# Antibody swaps against the putative alpha-neurotoxin RjAa16

Target, RjAa16 from Rhopalurus junceus: KEGYPVDWGNCKYECMSDAYCKDLCVDRKAKSGYCYKLNWFCYCEGLPDDSPIKTNGHCRPGGRRK

Starting antibody Fv, numbered sequentially along each chain: VH: EVQLVQSGAEVKKPGSSVKVSCKASGYTFTDYIMNWVRQAPGQGLEWMGEIDPEDGETFYAQKFQGRVTITADKSTSTAYMELSSLRSEDTAVYYCARDLDPDGDLLFFDYWGQGTTVTVSS VL: DIQMTQSPSSLSASVGDRVTITCRISENVRMQLAWYQQKPGKAPKLLIYAAIILQDGVPSRFSGSGSGTDFTLTISSLQPEDFATYYCQHGLRHPLTFGQGTKLEIK

The predicted pose of the binder on its target:
Amino acid sequence: KEGYPVDWGNCKYECMSDAYCKDLCVDRKAKSGYCYKLNWFCYCEGLPDDSPIKTNGHCRPGGRRK
Amino acid sequence: EVQLVQSGAEVKKPGSSVKVSCKASGYTFTDYIMNWVRQAPGQGLEWMGEIDPEDGETFYAQKFQGRVTITADKSTSTAYMELSSLRSEDTAVYYCARDLDPDGDLLFFDYWGQGTTVTVSS
Amino acid sequence: DIQMTQSPSSLSASVGDRVTITCRISENVRMQLAWYQQKPGKAPKLLIYAAIILQDGVPSRFSGSGSGTDFTLTISSLQPEDFATYYCQHGLRHPLTFGQGTKLEIK
């Protein structure tokens, strides 16, 4: 499957380069990935079906940053 | 058409509280985070806090922590901001502003209410 | 808190001029930067978000550039309706903060 990978807070990964997102996506067992320049979030292609991607709900980073 | 319509102007005494309402229409209220931003006369914009209307989760700027309460009523699609222990420096126009991103990953404001003037004077 | 400093604080310009306004930020916000226009007695209006993306309904003479700590709003050919105060705002994390504003006036 394809989509935006998310962290434990349902937040997409910000990016500035395709290389960063390719590494992130491969670590998640995807075939490929890139930095989507229309919103600056990483997008993965060929993810396992059970890999967490953005679906519904808001980004919730947890508690406030210190 | 997205609209945010705020309650009318308020004149308050120091030490009292004010509660401003913001009624949303033209979109699914619970899909977008609502923010409150104020502007003192002749001054810039100051973010006060936000609420996720789906579950009521809030975040407040530290300056207002303990004095501000932001709430949302899903049944009326209305957000509220209450500021207590008012002082003269709280005299400002108060705006509600919606996040543009239904995913909550971008924190920018595409629609704003018309503003509510709150005047705090003795 | 993230400090945001706009330059200049005010400027005078003529219709047809190219105008640039800068926003310098105390830390790297990547592309998480918006520009707003505000006219007296009105709410702010979103012009640019994510540093470079033009909001729907905003004229193409407005553009954004930059990344990290230095951002620019450009008006390529100033129109009479563009005289206003302009604000930058970062979207990196709470608390959200705004620049102090740039007042653009008729020369």

Every structure and binding outcome here was predicted by computation, not measured.

## Heavy CDR-H3 and the surrounding loops

Step 1 paired heavy Y32D with heavy D103G. Heavy Y32 grazed target H58, while heavy D103 formed a salt bridge with target K12, packed on K12 and K54, and made backbone hydrogen bonds to K54 and C59. Introduced into the starting design, the first reference, these swaps were a predicted setback for binding. Heavy D32 still grazed H58, and glycine kept only the backbone bonds. Losing the salt bridge and packing plausibly hurt, though neither swap was tested alone.

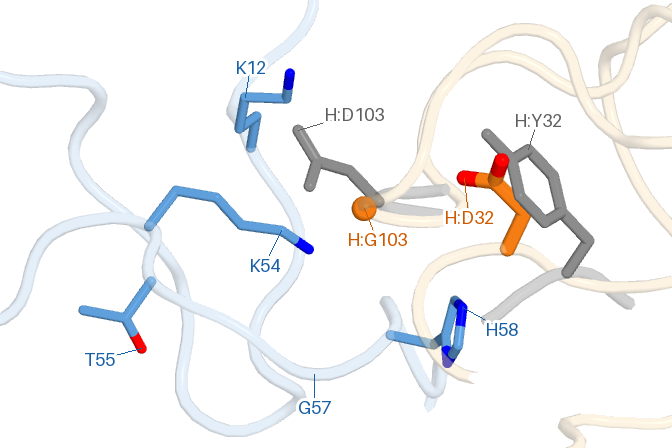
Heavy D103G and Y32D near target K12, K54 and H58, with old side chains gray, new ones orange and target residues blue. In every panel, a dashed line is a polar contact in that particular model; the text counts only contacts that most of the models share.

Step 2 combined heavy L106S and light R93Q. The leucine packed against target F41; the arginine had no consistent contact. Given these swaps, the variant was expected to fall far short of the reference. No reliable pose emerged, perhaps because a small polar serine could not cover an aromatic ring.

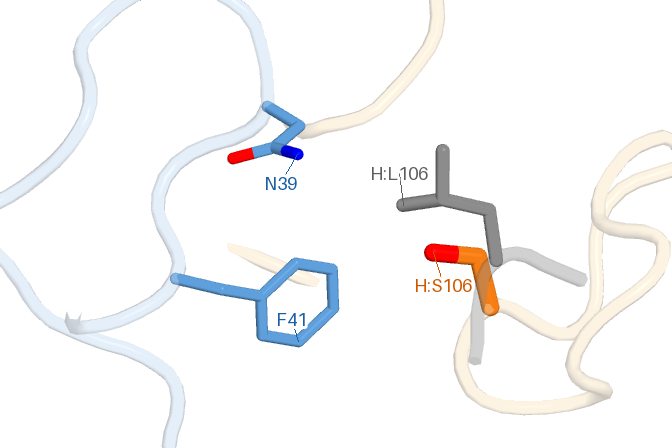
Heavy L106S near target N39 and F41.

Step 3 tried light H94R, replacing a histidine with no regular target contact. The substitution was roughly neutral for predicted affinity, and the reference stayed. The arginine only brushed target P61, apparently too little to matter.

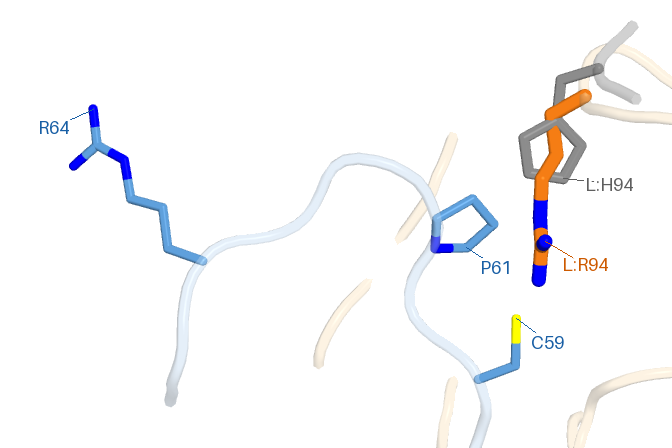
Light H94R near target C59, P61 and R64.

Step 4 introduced heavy G104F and light R93Y. The glycine lay lightly against target H58 and C59, and the arginine made no lasting contact. In the model, the pair left the binder holding the target far less tightly, with no dependable placement. A ring may have crowded the glycine's space, although the light-chain swap could have contributed.

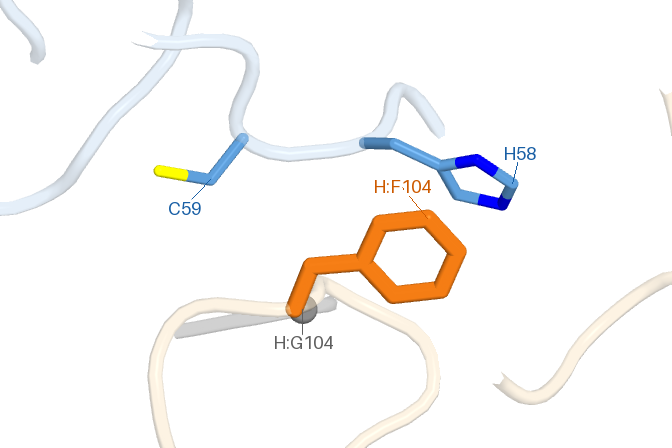
Heavy G104F near target H58 and C59.

Step 5 made heavy D103Q and D105S. Heavy D103 bridged to target K12; heavy D105 bridged to target K54, bonded to the K12 backbone and packed on K12 and F41. The thing to know about this pair was that it greatly weakened the predicted interaction. The pose became uncertain, probably because two lysines lost their negatively charged partners at once.

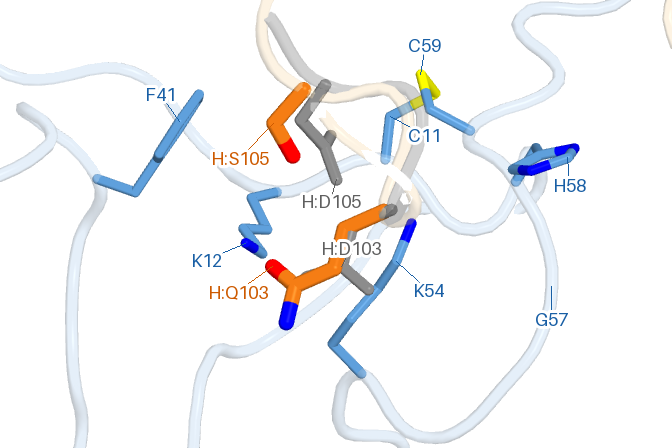
Heavy D103Q and D105S, laid onto the earlier design's pose, near target K12, F41 and K54.

## Heavy CDR-H2 and the aromatic contacts

Step 6 joined heavy D52H to light M31Y. The aspartate packed on target H58 and R60, hydrogen-bonding to the first and forming a salt bridge with the second; the methionine rested on target W40. Together the swaps were a predicted improvement, and the variant became the reference. Heavy H52 packed on and hydrogen-bonded to both H58 and R60. Light Y31 kept W40, reached target M16 and made a backbone hydrogen bond to target E14. Either set of contacts could explain the gain.

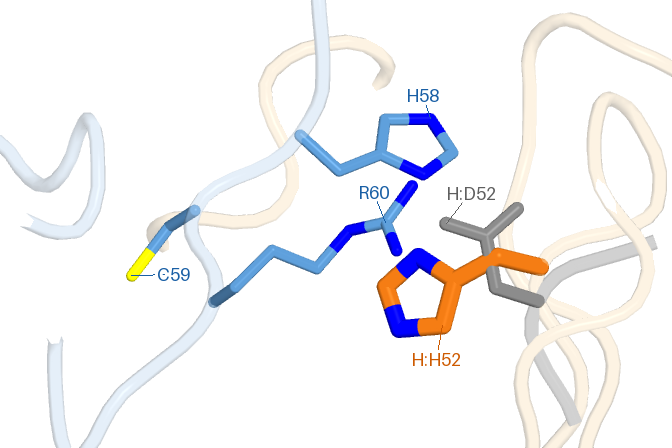
Heavy D52H near target H58, C59 and R60.

Step 7 tested heavy E57L and L106G, where the glutamate formed a salt bridge with target R60 and the leucine lay against target F41. This variant was expected to bind far more weakly than the reference. It had no trustworthy pose, plausibly from losing a charge pair and a hydrophobic contact together.

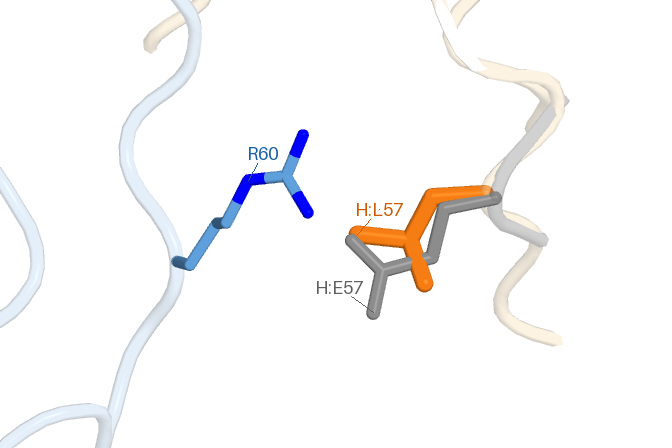
Heavy E57L near target R60.

Step 8 made light Y31M, restoring the original residue, and light I53T. The tyrosine contacted target E14, M16 and W40, and the isoleucine packed on target L38. The substitutions enhanced predicted affinity, giving a new reference. Light M31 touched only W40, while light T53 hydrogen-bonded to the L38 backbone. That bond may have helped, but the swaps were not separated. Evidently the tyrosine's extra contacts were dispensable.

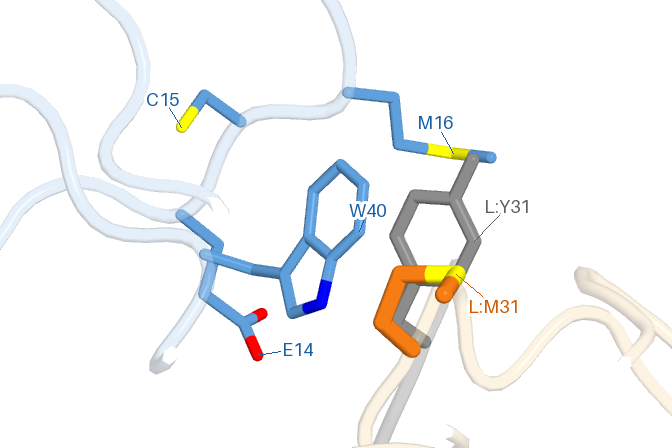
Light Y31M near target E14, M16 and W40.

Step 9 tried heavy F59M, at a position then without a stable target contact. The swap left the binder's modelled grip about the same, so it was not kept. Methionine found no steady partner either, which probably explains the tolerance.

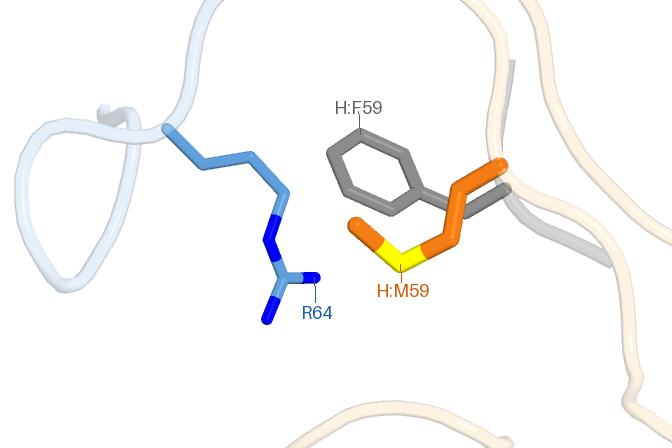
Heavy F59M near target R64.

Step 10 combined heavy G104R and L106V. The glycine skimmed target H58 and C59, and the leucine covered target F41. These swaps sharply weakened the computed interaction and left the pose unresolved. Arginine may have been too bulky and positive for this basic patch, or valine too short for F41.

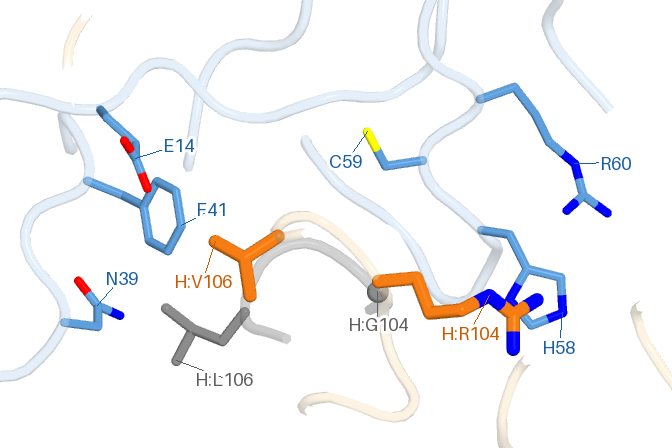
Heavy G104R and L106V near target F41, H58, C59 and R60.

## Light CDR-L1 and the heavy-chain acids

Step 11 made light R30Y. The arginine formed a salt bridge with target E14 and packed on target M16. Introduced alone, the swap was a predicted improvement and set the new reference. The tyrosine lay across target E14, C15 and M16, and light L92 gained packing on E14. Light Q32 lost its hydrogen bond to E14, and light A50 and I52 lost contacts with target W40. Broad packing by the ring apparently outweighed these losses and the salt bridge.

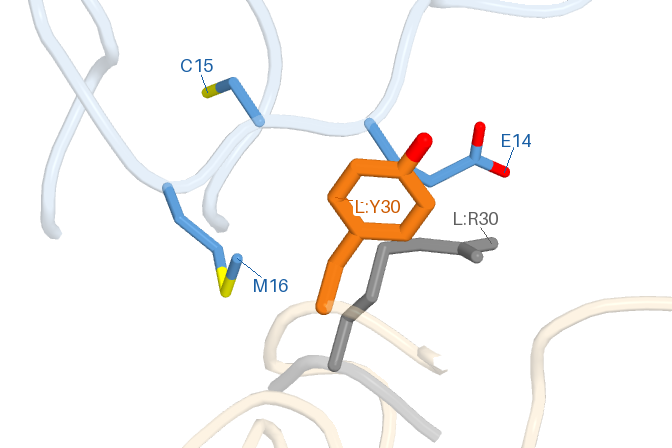
Light R30Y near target E14, C15 and M16.

Step 12 paired heavy D55Y with D105Q. Heavy D55 bridged to target R60, and heavy D105 now bridged to both target K12 and K54. Given these swaps, binding was expected to drop far below the reference. No convincing pose remained, consistent with removing acids from two positively charged sites.

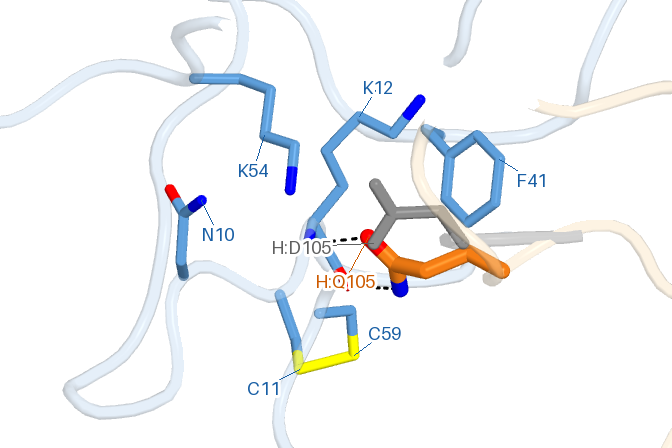
Heavy D105Q near target K12, F41 and K54.

Step 13 tried light Y30N, replacing the ring that spanned target E14, C15 and M16. The substitution reduced predicted affinity and was dropped. Asparagine hydrogen-bonded to E14 and packed on M16, but lost C15. Light L92 left E14, while light T53 regained its bond to target L38, which had lapsed. Like arginine, asparagine suggested that a polar link to E14 was worth less than aromatic coverage.

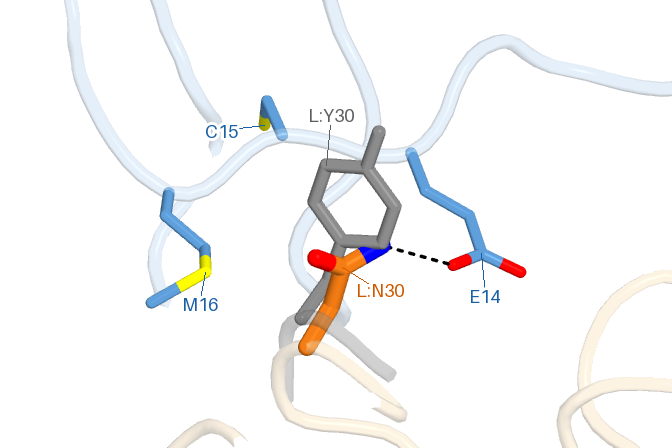
Light Y30N near target E14, C15 and M16.

Step 14 introduced heavy Y32E and light N28F, whose original residues just grazed target H58 and M16, respectively. The pair left the binder attached less tightly in the prediction. Heavy E32 still only grazed H58, while light F28 and S67 now packed on M16. The contacts did not explain the decline, though step 1 had also put an acid at heavy 32.

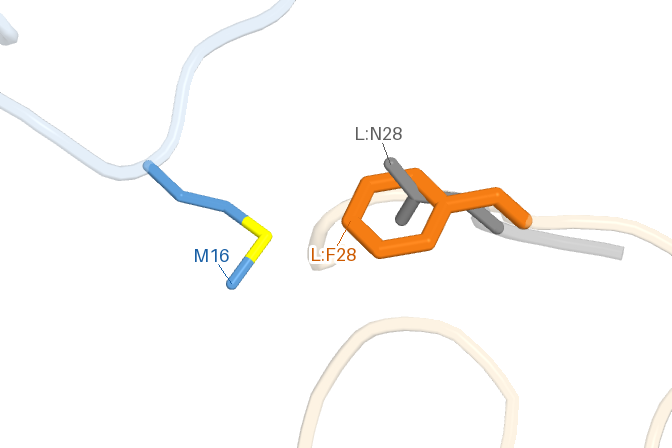
Light N28F near target M16.

Step 15 made heavy D55E and D105Y, replacing the salt-bridge partners of target R60 and of target K12 and K54. The pair severely weakened the predicted interaction, and the binder could not be placed with confidence. Since glutamate kept its charge, the bulky neutral tyrosine was the likelier cause, although the extra length at heavy 55 could have mattered.

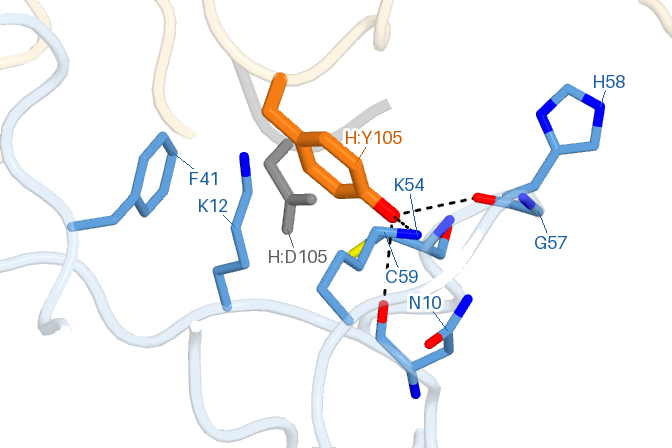
Heavy D105Y near target K12, F41 and K54.

## What the target wants from a binder

The best design came from step 11 and carried heavy D52H, light I53T and light R30Y. It had a confidently modelled interface and was predicted to bind far better than the start.

Final sequence: VH: EVQLVQSGAEVKKPGSSVKVSCKASGYTFTDYIMNWVRQAPGQGLEWMGEIHPEDGETFYAQKFQGRVTITADKSTSTAYMELSSLRSEDTAVYYCARDLDPDGDLLFFDYWGQGTTVTVSS VL: DIQMTQSPSSLSASVGDRVTITCRISENVYMQLAWYQQKPGKAPKLLIYAAITLQDGVPSRFSGSGSGTDFTLTISSLQPEDFATYYCQHGLRHPLTFGQGTKLEIK

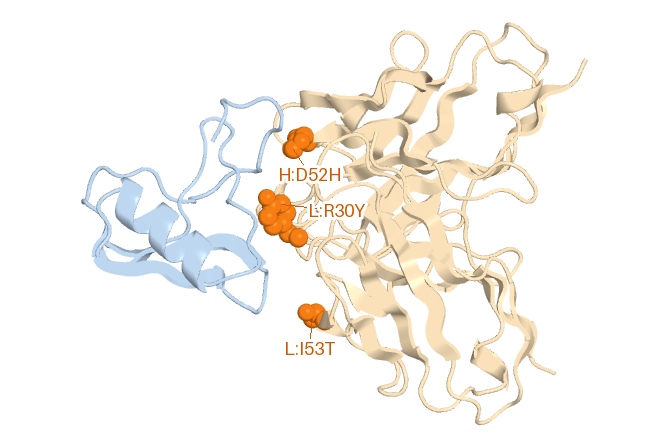
The final complex, with the target pale blue, the binder pale orange and side chains that differ from the start as orange spheres.

The predictions favored acids facing the target's basic residues: heavy D103 and D105 at K12 and K54, and heavy D55 and E57 at R60. They also favored leucine at heavy 106 against target F41 and glycine at heavy 104. All this evidence came from paired swaps, so individual contributions remained uncertain.

The clearest single preference was tyrosine at light 30, across target E14 to M16. Heavy H52 suited target H58 and R60, and light M31 sufficed at target W40. Light T53 arrived with a predicted gain, but its bond to target L38 was absent from the final model. Heavy 59 and light 94 tolerated the swaps tried, though both original residues ultimately packed on target P61.

The predictions argued against neutralizing the acids at heavy 55, 57, 103 and 105, shrinking heavy 106, enlarging heavy 104, trading the ring at light 30 for a small polar group and, more tentatively, placing an acid at heavy 32.